Student: The target is an HTH arsR-type domain-containing protein from Micrococcales: MVFGANPLRGAIIRLLALNPEGMTSGAIQRELNTTYQTVFRHLQEMESTGIVTSDAGEKRQGQRVIYVLDSSALRAALHGYEAYLLGG

The starting antibody Fv, with its heavy chain (HC) and light chain (LC) each numbered sequentially, is: VH: QVQLQQSGPEVVKPGASVKMSCKASGYTFTKYFIHWVRQKPGQGLDWIGYIYPRSGYTDYDEKFKGKATLTSDTSTSTAYMELSSLRSEDTAVYYCAREISPDPDELFIAYWGQGTLVTVSS VL: DIVMTQSPDSLAVSLGERVTMNCKSSQSLYVSILQKYYLAWYQQKPGQSPKLLIYWASTRASGVPDRFSGSGSGTDFTLTISSVQAEDVAVYYCQQLFQYFTFGGGTKLEIK

Folding the sequences together gives this model.
């Protein structure tokens, strides 16, 4: 990676960007052919920072959670990181 | 330094339940999954399940669904496992363990408690 | 489900000897986007809790002596102890982490 970005996290973000209505963690796992546990962990972290949102609080038990990329939040984080890298 | 201090040994009768504890110290409790692993006398290691204390999320090996229940208390940095409907074959040492890092790709288990011996005697 | 098979079940060697033990998974543990294998090795000395030795198939955990090394790919993995010491008497377990978490049956190492 050019600047040390996590390749799986990047793939998850890209996949959500290409699917703006959202995806389940299982769908992401299958598309990327990776472990369910790692996808879930990435999604939890991105949700905690606001990069991803979900309908977890709206779901009844047993219903699958839909994760959606917040592209404005992503763009803000990228701008902040760029500033940090350049001495800002 | 990371420490997981488990509750003391339990001797119980068949059909009973036990709840054991795993007190964490030396790190931010909510950032790491806690795993539970069973080791029957003279046998290998069986993964039971894990809990993510920040959210309360749990998952289990299929053979422990309905047998084990994982909970945690973030205010005391303590994870719990309750085993129900105990039988003699449930006699084992039960370990709690923390994953190696908060990196979401590093699922590996690195820090182990000393184990809790549960003896189910008729 | 991924089955983990270890061989041999036990072995006895002299101090200073090279030891090799094997672990086979019923399916590949490789995640291509990470270019890594979800395989770990643990050491359990008599009366003690397991200790992580190797993760990512070949990465030595902190504090683990250089005589321990892991190798392998796909479904076939090897733990090597280059020069066995008395304190290496233990059972060694492999673990897959690709689909949930499954341990192998263990390999018991003894000193002659």
């Amino acid at each position: 990676m050019v600047f040390g970005a996590n390749p799986l996290r990047g793939a998850i973000i890209r996949l959500l960007a290409l699917n703006p209505e959202g995806m389940t963690s299982g769908a992401i796992q299958r598309e990327l052919n990776t472990t369910y546990q790692t996808v879930f962990r990435h999604l939890q972290e991105m949700e905690s920072t606001g990069i991803v949102t979900s309908d977890a609080g709206e779901k009844r038990q047993g219903q699958r959670v839909i994760y959606v990329l917040d592209s404005s939040a992503l763009r803000a984080a990228l701008h902040g990181y760029e500033a940090y890298l350049l001495g800002g | 330094q990371v420490q997981l201090q488990q509750s003391g040994p339990e001797v119980v009768k068949p059909g009973a339940s036990v709840k054991m504890s795993c007190k964490a110290s030396g790190y931010t409790f909510t950032k790491y999954f806690i795993h539970w692993v069973r080791q029957k006398p003279g046998q290998g290691l069986d993964w039971i399940g894990y809990i993510y204390p920040r959210s309360g999320y749990t998952d289990y090996d299929e053979k422990f669904k309905g047998k084990a229940t994982l909970t945690s208390d973030t205010s005391t940095s303590t994870a719990y496992m309750e085993l129900s409907s105990l039988r003699s074959e449930d006699t084992a040492v039960y370990y709690c363990a923390r994953e190696i890092s908060p990196d979401p790709d590093e699922l590996f288990i690195a820090y182990w408690g000393q184990g809790t011996l549960v003896t189910v005697s008729s | 489900d991924i089955v983990m098979t270890q061989s041999p079940d036990s072995l006895a060697v002299s101090l200073g000897e090279r030891v090799t033990m094997n672990c086979k998974s019923s399916q590949s543990l490789y995640v291509s986007i990470l270019q890594k294998y979800y395989l770990a090795w643990y050491q359990q000395k008599p009366g003690q809790s397991p200790k992580l030795l190797i993760y990512w198939a070949s990465t030595r955990a902190s504090g683990v002596p250089d005589r321990f090394s892991g190798s392998g790919s796909g479904t076939d993995f090897t733990l090597t102890i280059s020069s066995v010491q008395a304190e290496d008497v233990a059972v060694y377990y492999c673990q897959q982490l690709f689909q949930y978490f499954t341990f192998g049956g263990g390999t018991k190492l003894e000193i002659k």

Tutor: Every structure and every effect on binding here is a computed prediction, not a measurement.

Student: How does Y to R at HC position 50 affect the bound state?

Tutor: It is predicted to be greatly destabilised. HC Y50, in CDR-H2, rests against target Q37, whereas the arginine mutant cannot be placed reliably on the target. A flexible, charged side chain may be a poor substitute for that flat ring. The starting design remains the template.

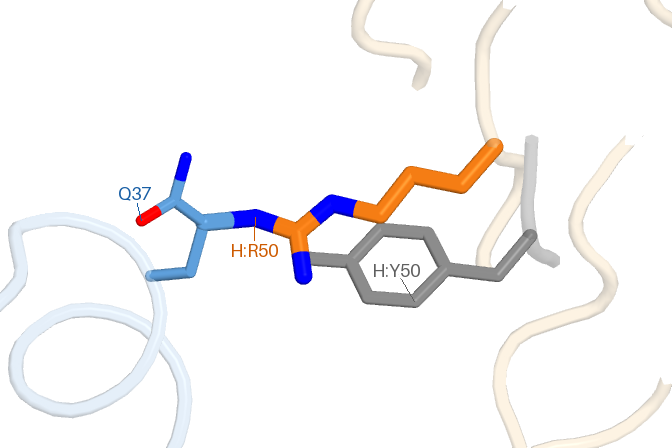
Y to R at HC position 50, with the old side chain in gray, the new one in orange and target Q37 in blue. In every panel, a dashed line is a polar contact in that particular model; the discussion ignores those that don't recur across predictions.

Student: Does Y to F at HC position 57 leave affinity intact?

Tutor: Yes, predicted affinity is about the same. Either ring at this CDR-H2 position lies against target F40, so the hydroxyl seems dispensable. A tie leaves the template unchanged.

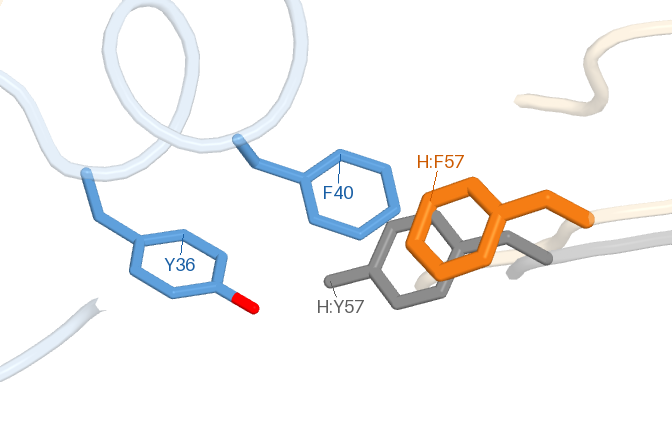
Y to F at HC position 57, with target Y36 and F40.

Student: With P to L at HC position 102, is binding tighter or looser?

Tutor: Neither; it is expected to bind about as well. The CDR-H3 proline only grazes target R41 and E45. Leucine brings a backbone hydrogen bond to target R41, but no overall benefit, so proline stays.

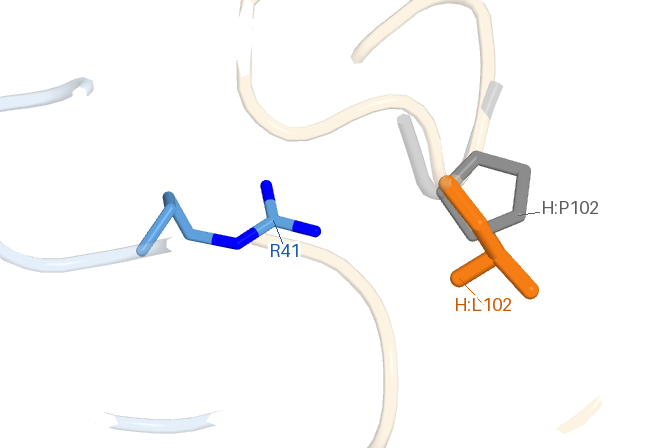
P to L at HC position 102, with target R41.

Student: Where does R to S at HC position 54 land relative to the template?

Tutor: On par in predicted binding. This CDR-H2 arginine just brushes target S48, and serine makes no lasting contact. So marginal an interaction apparently costs little to lose. The template stays.

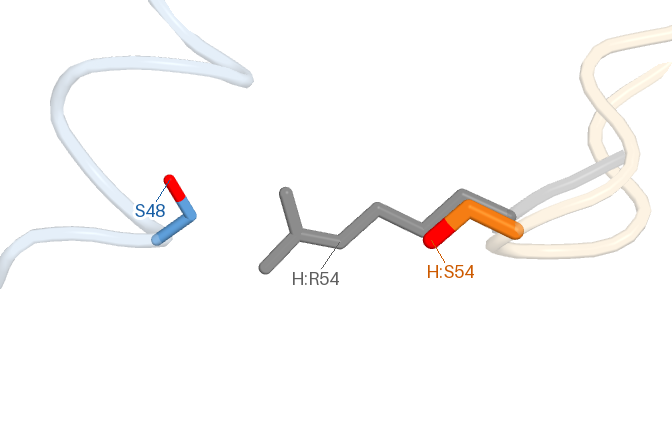
R to S at HC position 54, with target S48.

Student: What does Y to K at LC position 100 do to the bound state?

Tutor: Its modelled stability is essentially unaltered. Both residues make only glancing contact with target Q37, which may be why this CDR-L3 position accepts a charge in place of a ring. Tyrosine is retained.

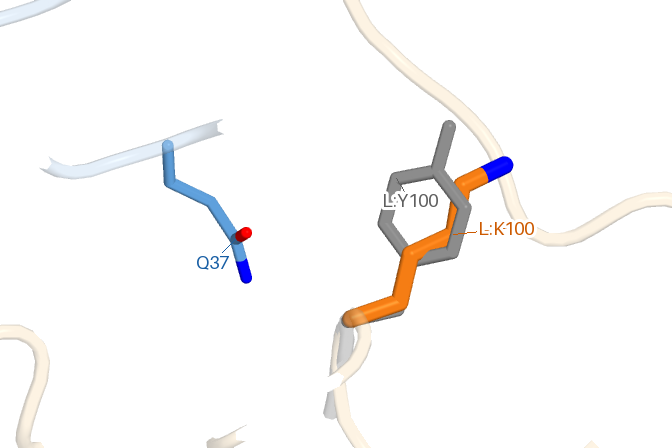
Y to K at LC position 100, with target Q37.

Student: Is affinity intact after D to S at HC position 105?

Tutor: No, predicted affinity drops sharply. The CDR-H3 aspartate hydrogen-bonds to target N6 and H42, and with serine no dependable complex emerges. Serine is shorter and uncharged, so it probably cannot reproduce the carboxylate's bonds. Aspartate stays.

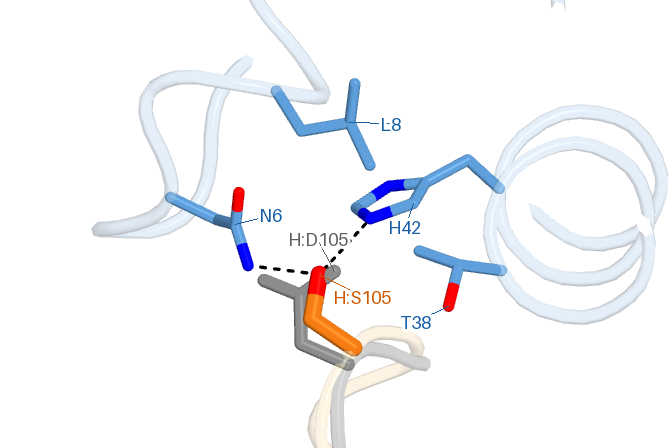
D to S at HC position 105, with target N6, L8, T38 and H42.

Student: Take L to T at HC position 107 with three LC mutations: V to T at position 31, T to N at position 59 and Y to L at position 100. Tighter or looser?

Tutor: Neither, by prediction. In CDR-H3, HC L107 sits against target Q37 and T38; threonine keeps the Q37 contact and adds a hydrogen bond to it. LC position 31, in CDR-L1, goes from close contact with target T34 to skimming N33 and T34. LC position 59, in CDR-L2, stays out of contact, and LC position 100 loses its faint touch on target Q37.

Elsewhere, HC F33, Y52 and Y57 gain contacts with target Q37, F40 and Y36 respectively, while HC P104 loses its packing against target E45. Gains and losses may cancel, and nothing is carried forward.

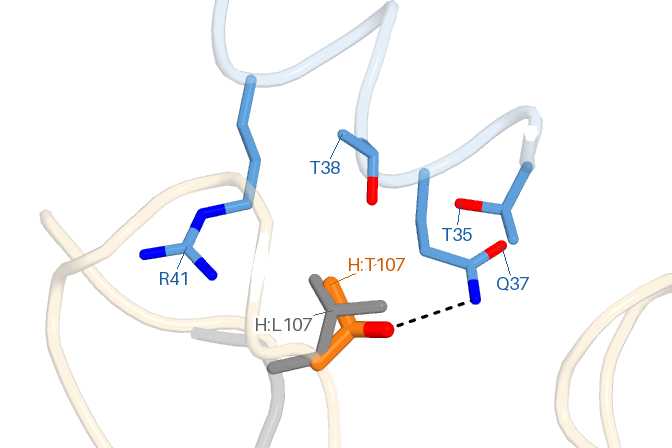
L to T at HC position 107, with target T35, Q37, T38 and R41.

Student: Where does a mutant land that combines P to D at HC position 102 with, in the LC, L to I at position 97, F to L at position 98 and F to Y at position 101?

Tutor: Far below the template in predicted binding, so it is dropped. In the template's CDR-L3, LC F98 and F101 press against target T35 and Q37 respectively, while HC P102 and LC L97 are peripheral. The mutant has no trustworthy placement. Altering the phenylalanines is a plausible cause, but no mutation is isolated.

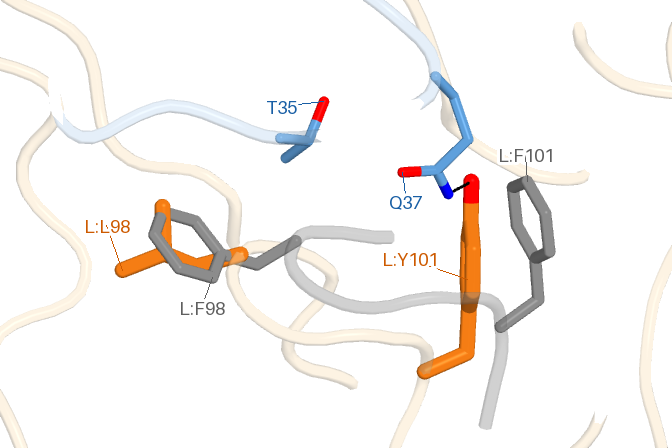
F to L at LC position 98 and F to Y at LC position 101, with target T35 and Q37.

Student: How would you characterise the bound state with E to G at HC position 99 and P to V at HC position 104?

Tutor: Strongly destabilised, in the prediction. In CDR-H3, HC E99 forms a salt bridge with target R41, and HC P104 nestles against target R41, H42 and E45. The mutant finds no convincing binding position. Losing the charge, loosening the loop or both could be responsible. The template stands.

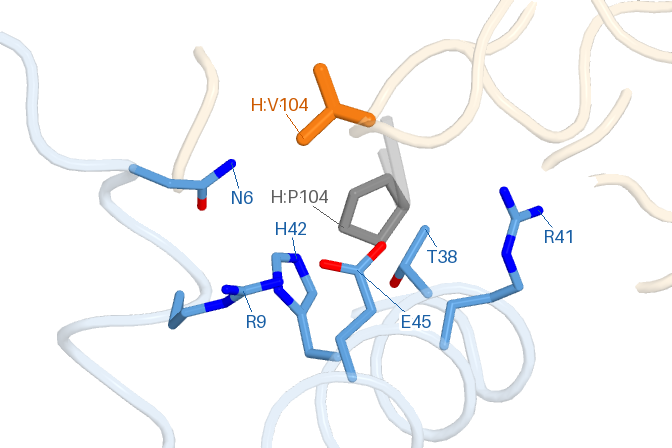
P to V at HC position 104, overlaid on the template's pose, with target residues including R41, H42 and E45.

Student: Does R to H at HC position 54 preserve affinity?

Tutor: Yes, computed affinity hardly moves. Like serine, histidine gives up arginine's faint contact with target S48, again suggesting that it contributes little. Arginine stays.

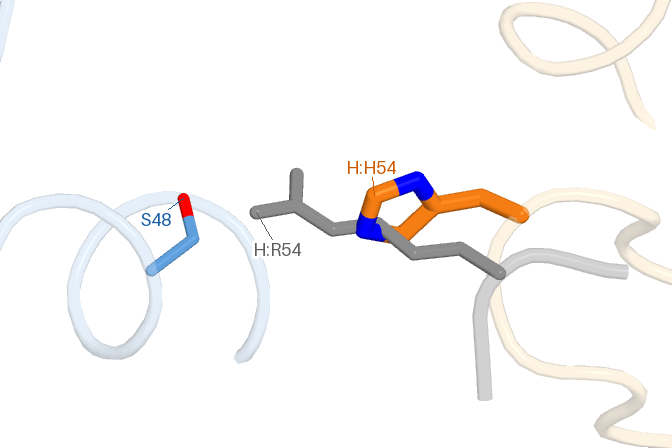
R to H at HC position 54, with target S48.

Student: Does F to Y at HC position 33 make binding tighter or looser?

Tutor: Tighter, by prediction, and this mutant becomes the template. The CDR-H1 phenylalanine lies against target F40 and R41. Tyrosine keeps only the R41 packing, and HC Y50 eases away from target Q37. A hydroxyl may suit the polar surroundings of that arginine, but the contacts do not explain the gain.

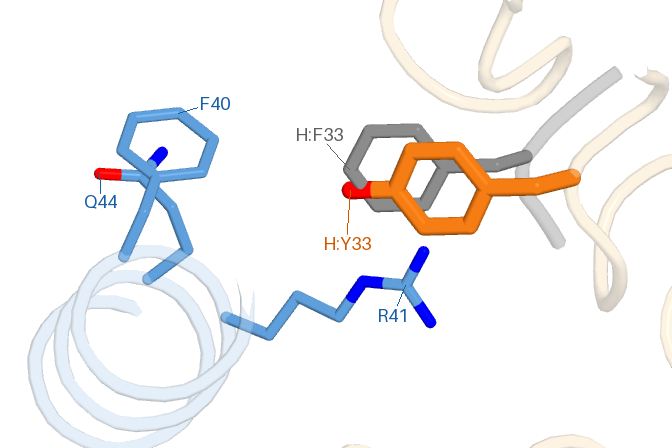
F to Y at HC position 33, with target F40, R41 and Q44.

Student: Where do we land with Y to L at HC position 50, D to S at HC position 105, V to S at LC position 31 and I to W at LC position 33?

Tutor: Far below the template in predicted binding, with no reliable complex. In the template, HC Y50 grazes target Q37 and R41, and HC D105 bonds to target N6 and H42. In CDR-L1, LC V31 meets target T34, and LC I33 covers the nonpolar target residues P7, L8 and A11, where tryptophan might be too bulky. However, serine at HC position 105 is very damaging alone and could suffice here. None is kept.

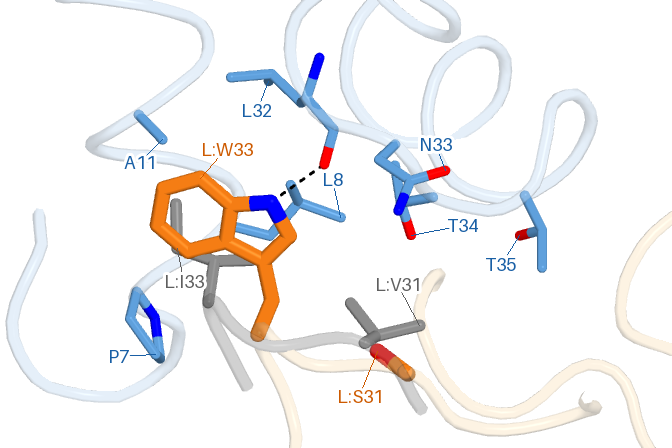
I to W at LC position 33 and V to S at LC position 31, with target residues including P7, L8, A11 and T34.

Student: What happens to the bound state with Y to F at HC position 33 plus Y to R at HC position 57?

Tutor: It is predicted to be destabilised, so the template stays. HC F33 regains target F40, and HC Y50 regains target Q37. HC R57 keeps tyrosine's contact with target F40 and adds packing against Q44, a salt bridge with E47 and a hydrogen bond to Y67. Undoing the favorable mutation at HC position 33 probably costs more than any benefit these bring.

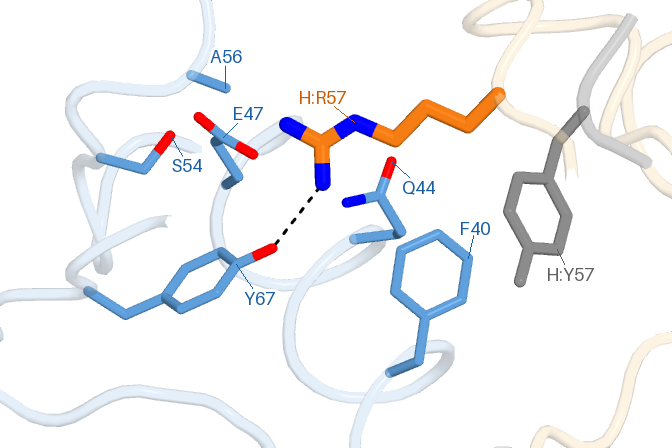
Y to R at HC position 57, with target residues including F40, Q44, E47 and Y67.

Student: Is affinity intact with Y to T at HC position 57, P to M at HC position 102, L to I at LC position 97 and Y to M at LC position 100?

Tutor: No, predicted affinity drops, and the mutant is set aside. HC T57 still meets target F40. HC M102, LC I97 and LC M100 skim target E45, T35 and Q37 respectively, as their predecessors do. These unchanged contacts leave the loss unexplained.

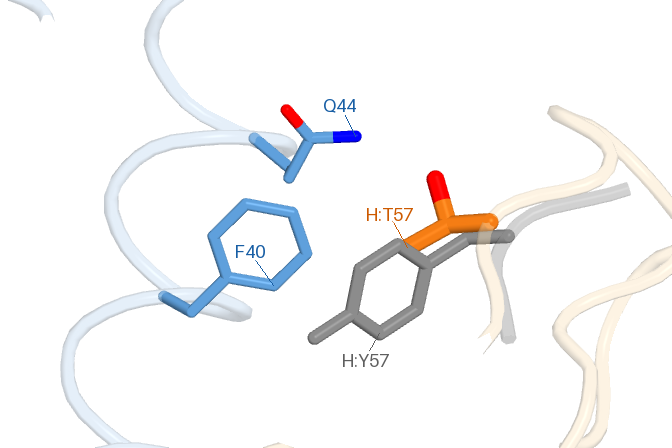
Y to T at HC position 57, with target F40 and Q44.

Student: Is binding tighter or looser with Y to L at LC position 100 alone?

Tutor: Neither; modelled binding is similar. A light touch on target Q37 becomes a backbone hydrogen bond, and LC L97 gains one to the same residue. As at HC position 102, extra backbone bonding need not bring a net gain. Tyrosine remains.

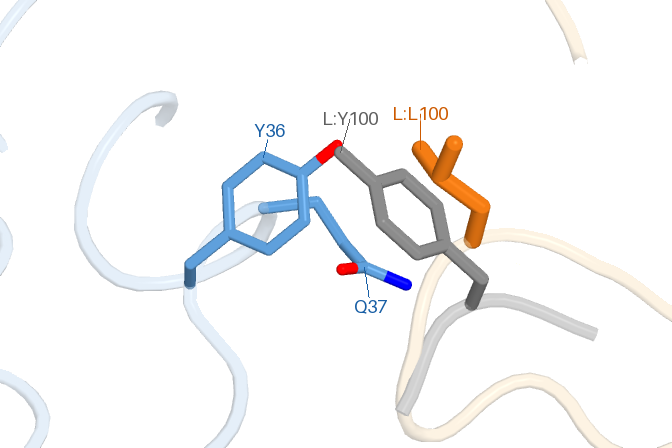
Y to L at LC position 100, with target Y36 and Q37.

Student: Where does L to P at LC position 34 with Q to N at LC position 99 land?

Tutor: Above the template in predicted binding, so both are carried forward. In CDR-L1, proline gives up leucine's slight contact with target L8. In CDR-L3, asparagine grazes target Q37 just as glutamine does.

Elsewhere, HC D103 gains a hydrogen bond to target N6, and LC S32 gains hydrogen bonding to target N33, including between their backbones. HC L107 and LC F98 lose their packing against target Q37 and T34 respectively. The benefit may come indirectly from shifted loops, and neither mutation can take sole credit.

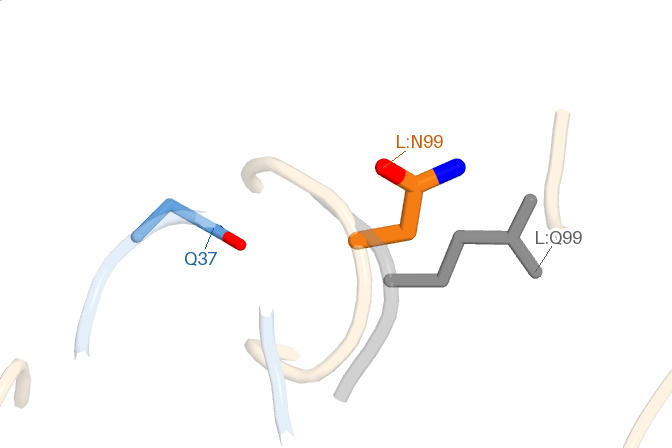
Q to N at LC position 99, with target Q37.

Student: How does the bound state respond to P to L at LC position 34 with, in the HC, S to N at position 55, Y to V at position 57 and L to Y at position 107?

Tutor: It is predicted to be stabilised, making this the template. In CDR-H2, HC N55 hydrogen-bonds to target Q44, where serine has no lasting contact, and HC V57 keeps the contact with target F40. HC Y107 still meets target R41, trades leucine's T38 contact for Q37 and hydrogen-bonds to T35. LC L34 settles against target L8.

HC Y50 also rests against and hydrogen-bonds to target Q37, and HC P104 gains packing against target E45, while the bonds from HC D103 and LC S32 disappear. The longer reach of asparagine and tyrosine may suit this polar surface, though their effects are not isolated.

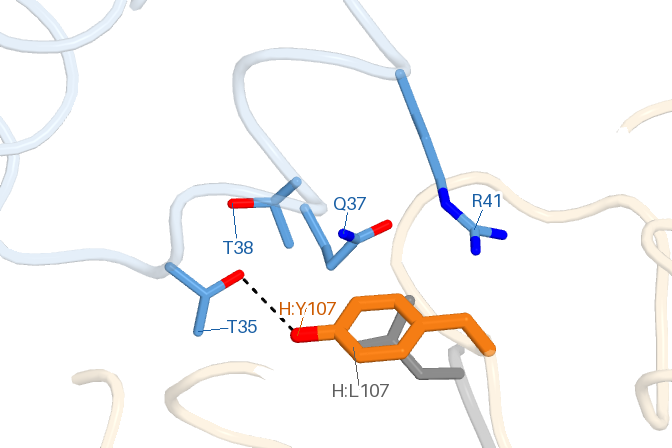
L to Y at HC position 107, with target T35, Q37, T38 and R41.

Student: Which design is best overall?

Tutor: This latest template, which has a confidently modelled interface and far better predicted binding than the start. It carries HC Y33, N55, V57 and Y107, plus LC N99: VH: QVQLQQSGPEVVKPGASVKMSCKASGYTFTKYYIHWVRQKPGQGLDWIGYIYPRNGVTDYDEKFKGKATLTSDTSTSTAYMELSSLRSEDTAVYYCAREISPDPDEYFIAYWGQGTLVTVSS VL: DIVMTQSPDSLAVSLGERVTMNCKSSQSLYVSILQKYYLAWYQQKPGQSPKLLIYWASTRASGVPDRFSGSGSGTDFTLTISSVQAEDVAVYYCQQLFNYFTFGGGTKLEIK

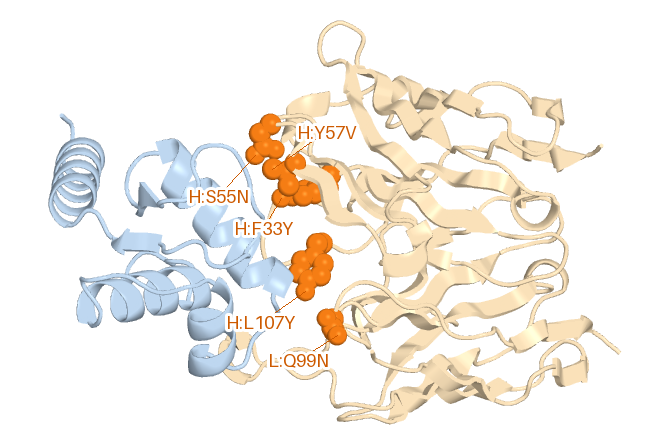
The final complex, with the target in pale blue, the binder in pale orange and side chains that differ from the start as orange spheres.

Student: What does this target want from a binder?

Tutor: The predictions favor a CDR-H3 with acidic side chains around a rigid proline: HC E99 for target R41, HC D105 for target N6 and H42, and HC P104 against the helix bearing R41. They favor aromatic rings around target T35, Q37 and R41, from HC Y33, Y50 and Y107 and LC F98 and F101. Aliphatic LC I33 and L34 cover the patch around target L8, HC V57 meets target F40, and HC Y52 and N55 offer target Q44 a ring and a hydrogen bond.

Single mutations support HC Y33, Y50 and D105 most directly; the rest is inferred from contacts and combinations. HC position 54 and LC position 100 appear tolerant. The predictions argue against arginine at HC position 50, serine at HC position 105 and replacing HC E99 and P104 together, and against assuming that an added hydrogen bond or salt bridge means tighter binding.